# A minibinder at the surface of a DinB superfamily protein

A tyrosine in a loop of the target lay against two helices of the starting minibinder, amid a patch of aromatic and charged side chains. The target was a DinB superfamily protein from Bacteroidota, possibly a single domain of it. All structures and binding effects described here were inferred by computation, and none was observed experimentally.

Target sequence: MPLNRTETQILRKHLIESLSGEKAHITFERVVADFPLNAINKKVAGIPHSPWDLVEHMRLAQRDIIDFIQNPNYREMKWPDDYWPNAETDTKTWNESIEGFMADRNALIRLIEDNSINLFAPIAHVPDYTIFREIIIMANHHSYHTGQLLYLKRVFKS

Starting binder (86 residues): GFSREMVYDLYLKVLEIVKEARREKKSSEEIRRLIKEAAREVLEKHKEEKGDPDLNDEKLEELKELALFVARRELIFVDDEAEYNL

A model of the two together, with the target as the first chain:
């Protein structure tokens, strides 16, 4: 049976909440707030990604999912190299990456809020590849890397 | 294109192959081989069951490409350090 209007509104609300993770953990924007700028390119022994690597990876991954959802001429990025930065960054680019990630997350929120969009529409003619599925993946990905970023922040602030 | 039922069958086979390949740390070459064989198996199954004369060698190559696309989608993000050349 299809979801009624109230059930659909509840579903969309919880999807939006999952993108920030605010019901379950500290948000990305709180983790990056006052991040020690002298540490954005630093790596901890045994951990292969700097804070910069993680932030830019989160932006690139989200861009890929948005492009997959929205672009009828979607062209695949190549895993892993296209999903990670290949150089250290400066403060300006660090801030631009954060701003880009936040802007793109807001675009996903607006997509979810648009009741005319069928979240169960298939992408690329694969029935299981729905907009809903991609949003769930993105929410999990945000939470996973926000957690990694938080732990690096704590290491570098200690 | 391909019927919804055929694509779903393919998706399920590819998903199992990817899950096993990650557990066993299979090479990209082995994964490609398994994915392409899965496409052949799905095509042959649906060709026999539906008797569809349009399911030919050109369609097999299309189905292999779709299967590889699905495999690539299922492998991105999962291991930050893994590289797959499918």
């Amino acid at each position: 049976m299809p979801l009624n209007r109230t059930e659909t509104q509840i579903l969309r609300k919880h999807l939006i909440e999952s993108l920030s993770g605010e019901k379950a953990h500290i948000t990305f924007e709180r983790v990056v707030a006052d991040f020690p700028l002298n540490a954005i390119n630093k790596k901890v022994a045994g951990i292969p990604h700097s804070p910069w690597d993680l932030v830019e990876h989160m932006r690139l991954a989200q861009r890929d999912i948005i492009d997959f959802i929205q672009n009828p001429n979607y062209r695949e990025m190549k895993w892993p190299d296209d999903y990670w930065p290949n150089a250290e960054t400066d403060t300006k680019t660090w801030n631009e990456s954060i701003e880009g990630f936040m802007a793109d997350r807001n675009a996903l929120i607006r997509l979810i809020e648009d009741n005319s969009i069928n979240l169960f529409a298939p992408i690329a003619h694969v029935p299981d590849y729905t907009i809903f599925r991609e949003i769930i993946i993105m929410a999990n990905h945000h939470s996973y890397h926000t957690g990694q970023l938080l732990y690096l922040k704590r290491v570098f602030k200690s | 294109g391909f019927s919804r039922e055929m694509v779903y069958d393919l998706y399920l086979k590819v998903l199992e192959i990817v899950k096993e390949a990650r557990r066993e740390k299979k090479s990209s070459e082995e994964i490609r081989r398994l994915i392409k064989e899965a496409a052949r198996e799905v095509l042959e199954k649906h060709k026999e069951e539906k008797g569809d004369p349009d399911l030919n060698d050109e369609k097999l190559e299309e189905l292999k490409e779709l299967a590889l696309f699905v495999a690539r989608r299922e492998l991105i993000f999962v291991d930050d350090e893994a590289e797959y050349n499918l």

The binder's first helix faced the target loop around that residue, Tyr129. Its third helix reached target Asp64, Glu76, Arg133 and Glu134, and the loop that followed lay near target Trp79. Each variant carried one mutation and was compared with the baseline, the best design up to that point.

## Helices 1 and 3

The predicted consequence of Tyr8Arg for complex formation was a gain. The tyrosine, in binder helix 1, had made no lasting contact, whereas the arginine packed against target Pro127 and formed a salt bridge with target Asp128. Its long, positive side chain probably suited the acidic loop well enough to offset a lost backbone hydrogen bond from binder Ala82 to target Trp79. This variant became the baseline.

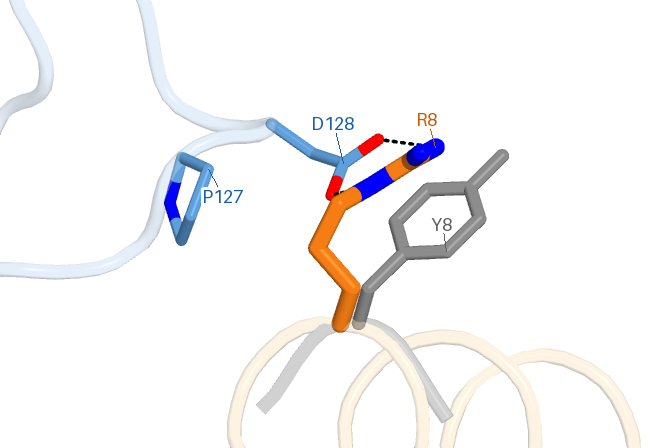
Tyr8Arg beside target Pro127 and Asp128, with the old side chain in gray, the new one in orange and target residues in blue. Throughout, dashed lines are the polar contacts of just the one model drawn; the text counts only contacts that most of the models share.

When Arg72Phe was put into helix 3, predicted affinity fell sharply. The arginine had rested against target Glu76 and formed a salt bridge with it, which a phenyl ring cannot do. The variant could not be placed reliably on the target, so its contacts were unknown, and it was discarded.

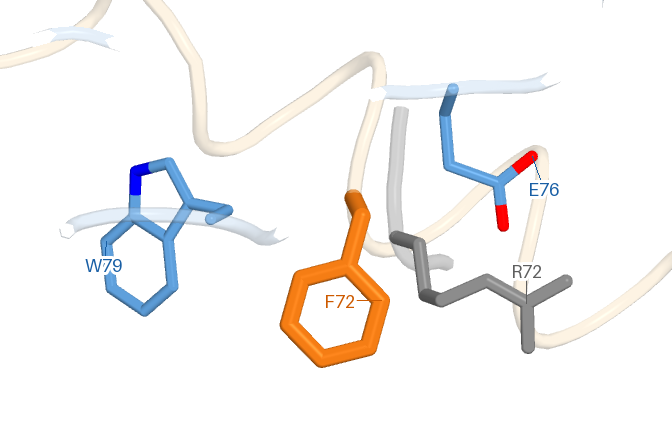
Arg72Phe with target Glu76 and Trp79.

Introducing Arg73Gln greatly lowered modelled binding. This helix 3 arginine had formed salt bridges with target Asp64 and Glu134, hydrogen-bonded to target Tyr74 and packed against target Phe68 and Tyr129. Glutamine is polar but shorter and neutral, and presumably could not span the two carboxylates. No dependable complex emerged, and Arg73 was retained.

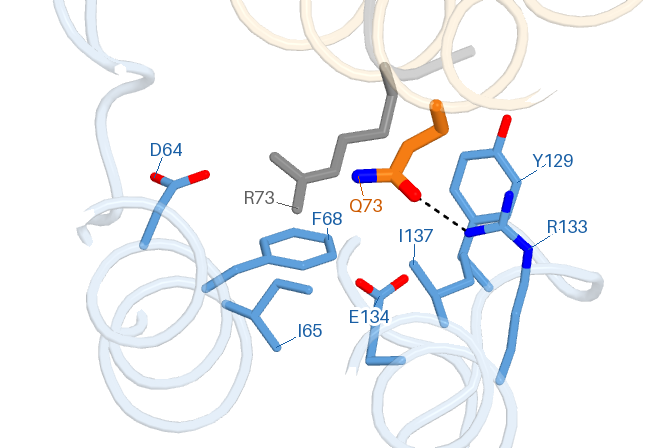
Arg73Gln among target Asp64, Phe68, Tyr129, Arg133 and Glu134.

## The binder loop and the flanks of the interface

For Phe77Tyr, in the binder loop, the computed result was a loss of affinity. Phenylalanine had occupied a largely nonpolar pocket formed by target Ala61, Ile65, Trp79, Tyr83, Ile137 and His141. Tyrosine kept this packing except against Trp79 and added a hydrogen bond to target Asp64, while binder Asp79 gained contact with target Tyr144. Burying a hydroxyl may have cost more than the new bond returned. The baseline was unchanged.

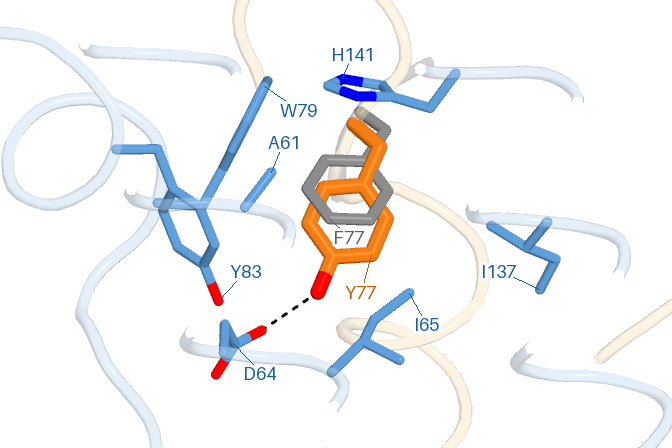
Phe77Tyr surrounded by target Ala61, Asp64, Ile65, Trp79, Tyr83, Ile137 and His141.

With Leu66Tyr in helix 3, predicted affinity rose. Leucine had only grazed target Ala124 and Val126, and tyrosine likewise only grazed target His125, Val126 and Pro127. Elsewhere, binder Arg4 gained a salt bridge to target Asp128, and binder Phe69 gained packing against target Tyr74 and His125 while leaving Ala124. Binder Val7 lost contact with target Val126, and binder Val70 lost its backbone hydrogen bond to target Tyr129. The benefit therefore seemed indirect, perhaps a small resettling of the helices. This variant, carrying both Arg8 and Tyr66, became the baseline.

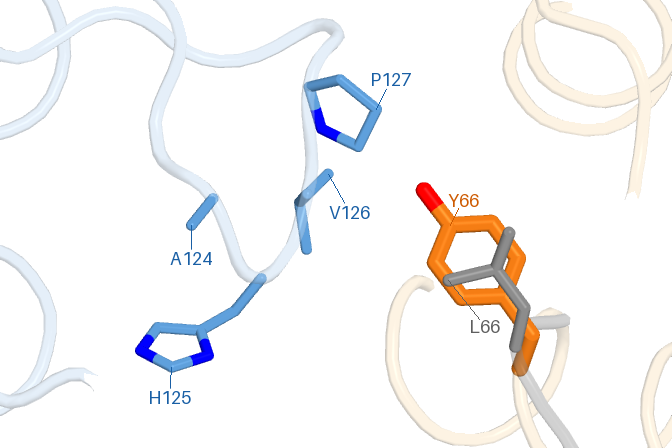
Leu66Tyr near target Ala124, His125, Val126 and Pro127.

Introducing Tyr11Asp into helix 1 reduced computed binding. The tyrosine had packed against target Asp128 and Tyr129. Aspartate reached only Asp128, bringing two negative charges close together. Both the missing ring and the repulsion probably contributed, and the mutation was rejected.

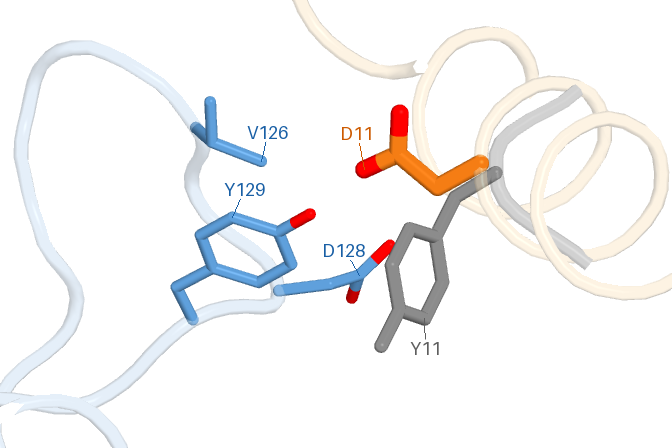
Tyr11Asp with target Val126, Asp128 and Tyr129.

Tyr84Leu made essentially no difference to predicted complex formation. Near the end of the binder chain, tyrosine had just brushed target Trp79, whereas leucine packed against it. Binder Asp80, Ala82 and Glu83 gained contacts with target Trp84, Trp79 and Pro80, respectively, but binder Asp79 lost the hydrogen bond to target Tyr144 that it made in the baseline. These changes may have cancelled out, and Tyr84 was kept.

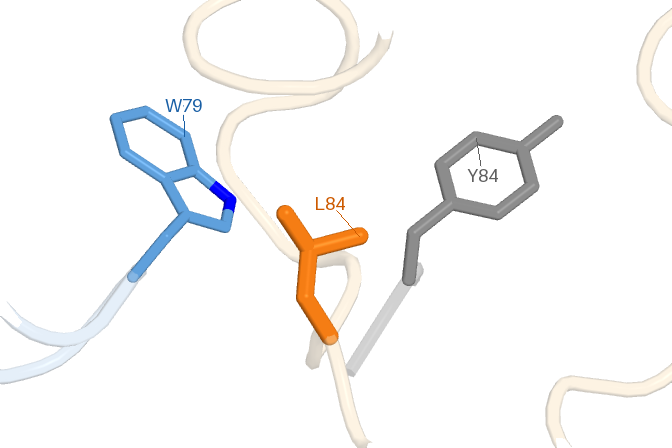
Tyr84Leu next to target Trp79.

When Tyr11Gly was placed in the binder, modelled affinity dropped. Without a side chain, the position lost target Tyr129 and scarcely reached target Asp128. The salt bridge from binder Arg8 also disappeared, and the binder loop traded contacts with target Tyr83 and Tyr144 for others with Trp79 and Pro80. Glycine introduced no charge, which suggested that losing the ring was costly in itself, although glycine also tends to destabilize helices. The variant was set aside.

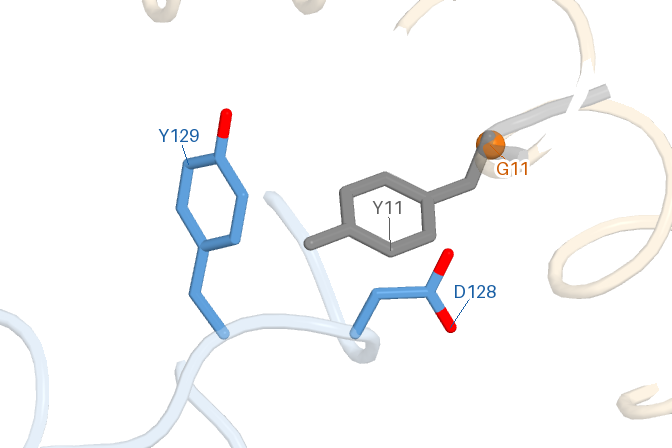
Tyr11Gly opposite target Asp128 and Tyr129.

Introducing Arg8Leu lowered predicted binding substantially. The salt bridge to target Asp128 gave way to a marginal contact, binder Arg4 and Val7 no longer packed against target Pro127, and binder Asp79 lost its hydrogen bond. Like the original tyrosine, leucine offered no charge to pair with Asp128, and its arrival appeared to loosen helix 1. Arg8 stayed.

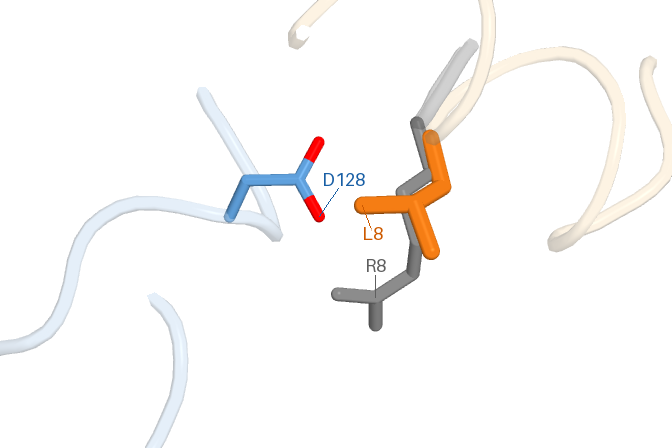
Arg8Leu facing target Asp128.

The computed effect of Tyr84Trp on binding was negligible. The larger ring only skimmed target Trp79, as tyrosine had. Together with the leucine variant, this suggested a peripheral position that tolerated different bulky side chains. The baseline stood.

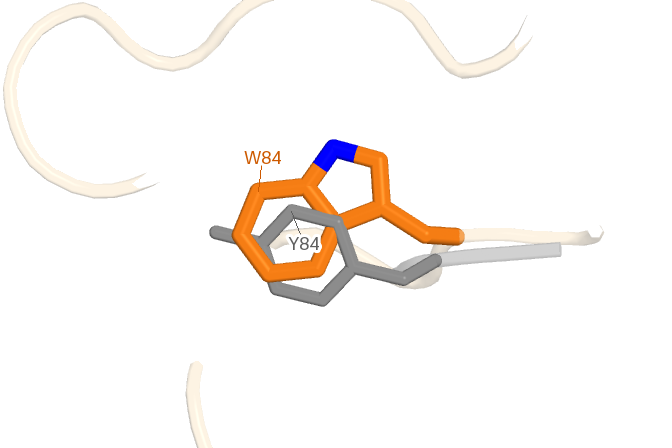
Tyr84Trp, with no target residue close enough to be drawn.

With Asp79Met in the binder loop, predicted affinity declined. Aspartate had packed against target Tyr144 and hydrogen-bonded to it, whereas methionine made only a faint contact with target Trp79. A short hydrogen-bond acceptor seemed better suited to the tyrosine than a flexible, nonpolar chain, and Asp79 was retained.

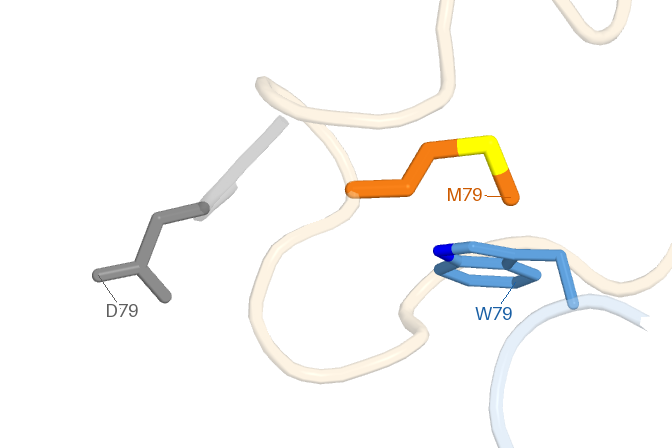
Asp79Met near target Trp79, with the previous binder superimposed on the new pose.

## The central face of helix 3

Introducing Val70Phe cut modelled binding severely. Valine had packed against target Val126. Phenylalanine kept that contact and added packing and a backbone hydrogen bond to target Tyr129, but binder Arg4 lost its salt bridge to target Asp128 and binder Phe69 lost target Tyr74. Both had appeared with Leu66Tyr, so the bulky ring may have disturbed that arrangement, although the contacts did not fully explain so large a decline. The mutation was dropped.

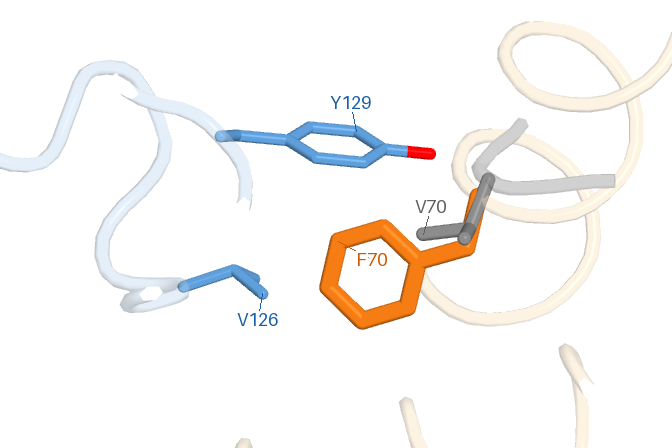
Val70Phe against target Val126 and Tyr129.

For Arg72Tyr, the predicted consequence was a large loss. Tyrosine packed against target Glu76 and Trp79 and hydrogen-bonded to the backbone of target Met77, but the salt bridge to Glu76 was gone. The salt bridge from binder Arg8 and the hydrogen bond from binder Asp79 were lost too. As with phenylalanine, a ring apparently could not substitute for the positive charge, and Arg72 remained.

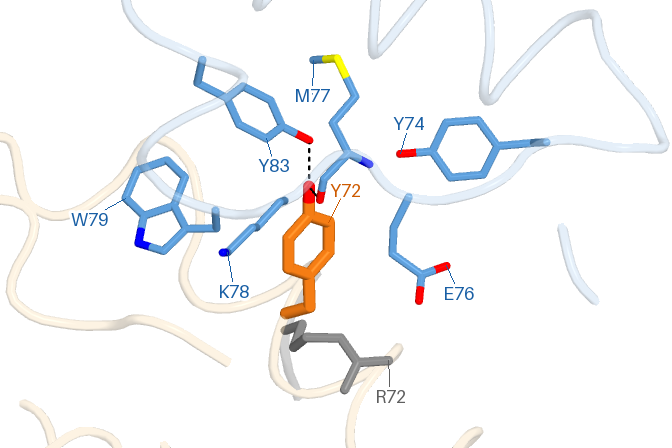
Arg72Tyr with target Tyr74, Glu76, Met77 and Trp79.

When Arg73Leu was put into the binder, computed affinity fell steeply, and no trustworthy binding mode was found. Leucine might mimic the arginine's packing against target Phe68 and Tyr129, but could not supply its bonds to target Asp64, Glu134 and Tyr74. Neither a polar nor a nonpolar neutral residue had sufficed, which pointed to a need for both reach and charge. The variant was discarded.

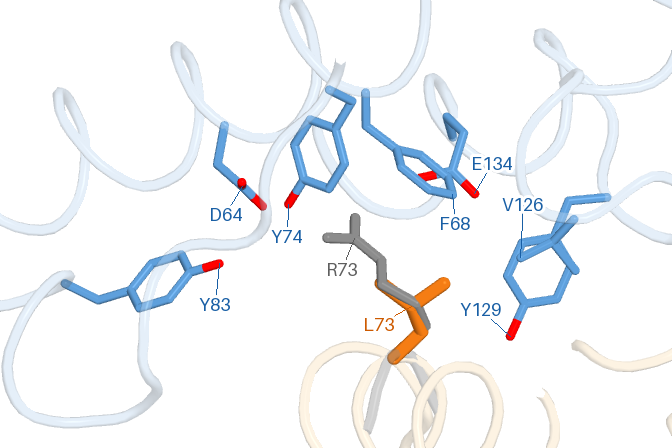
Arg73Leu superimposed on the earlier design's pose, among target Asp64, Phe68, Tyr74, Tyr129 and Glu134.

Introducing Phe69Asn markedly weakened predicted binding. The phenyl ring had lain against target Phe68, Tyr74, Glu76, His125 and Val126. A small polar amide probably could not cover this broad, partly aromatic surface, though the modelled complex was too uncertain to show its contacts. Phe69 was kept.

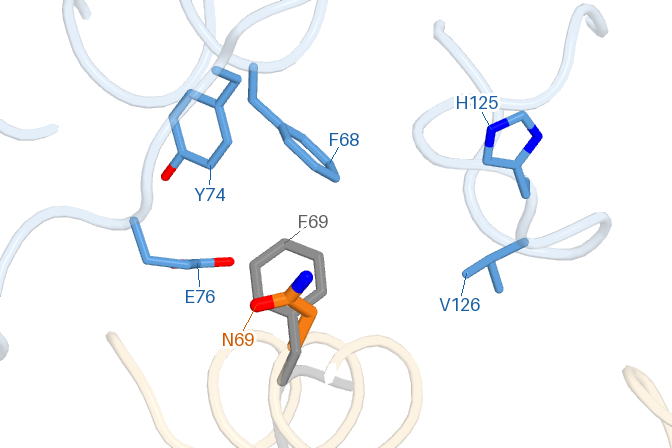
Phe69Asn amid target Phe68, Tyr74, Glu76, His125 and Val126.

## Helix 1 against the target loop

Tyr11Phe had no appreciable consequence for predicted affinity. Phenylalanine preserved the tyrosine's packing against target Asp128 and Tyr129 and also reached target Val126. The hydroxyl thus appeared dispensable so long as the ring remained. With no clear gain, the baseline kept Tyr11.

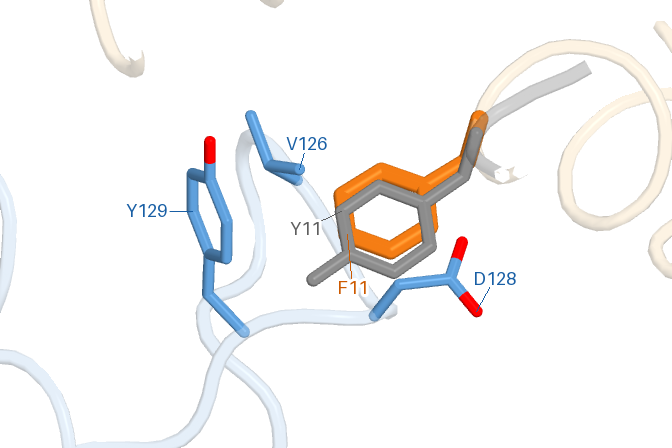
Tyr11Phe alongside target Val126, Asp128 and Tyr129.

With Tyr11Lys, modelled affinity fell a long way. Lysine retained the tyrosine's contacts and added target Val126, as phenylalanine had, and binder Tyr66 gained a hydrogen bond to the backbone of target His125. However, no salt bridge formed between the lysine and target Asp128. The contacts did not account for the size of the loss, but all the substitutions at this position were consistent with a preference for an aromatic ring. The mutation was rejected.

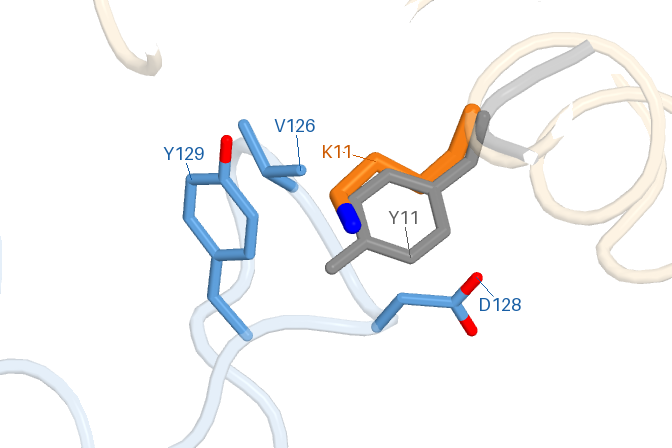
Tyr11Lys beside target Val126, Asp128 and Tyr129.

## The resulting interface

The best design overall carried Tyr8Arg and Leu66Tyr. It was predicted to bind far better than the starting design, and its interface was modelled with confidence.

Final binder: GFSREMVRDLYLKVLEIVKEARREKKSSEEIRRLIKEAAREVLEKHKEEKGDPDLNDEKLEELKEYALFVARRELIFVDDEAEYNL

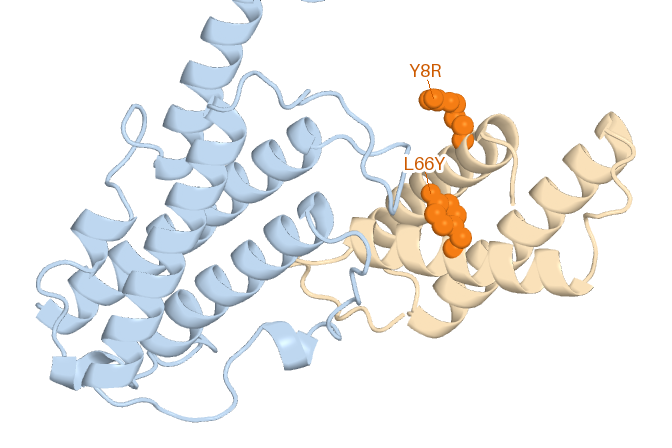
The final complex, with the target in pale blue, the binder in pale orange and the side chains that differ from the start as orange spheres.

The predictions favored arginines opposite the target's acidic residues: binder Arg73 between Asp64 and Glu134, Arg72 at Glu76, and Arg8 at Asp128. Binder Arg4 also paired with target Asp128, and binder Glu74 with target Arg133, though neither was varied.

They also favored aromatic packing, with binder Phe69 against target Phe68 and Tyr74, binder Phe77 in the pocket lined by target Ile65 and Ile137, and tyrosine or phenylalanine at binder position 11 against target Tyr129. Compact valine was preferred at binder position 70, aspartate at 79 for its bond to target Tyr144, and tyrosine at 66, apparently for indirect reasons. Binder position 84 tolerated both replacements tested.

The models disfavored neutral residues at binder positions 8, 72 and 73, loss of the ring at 11 or 69, a hydroxyl at 77, a bulky ring at 70 and methionine at 79. Added contacts did not by themselves improve predicted binding, particularly when an existing salt bridge was lost in exchange.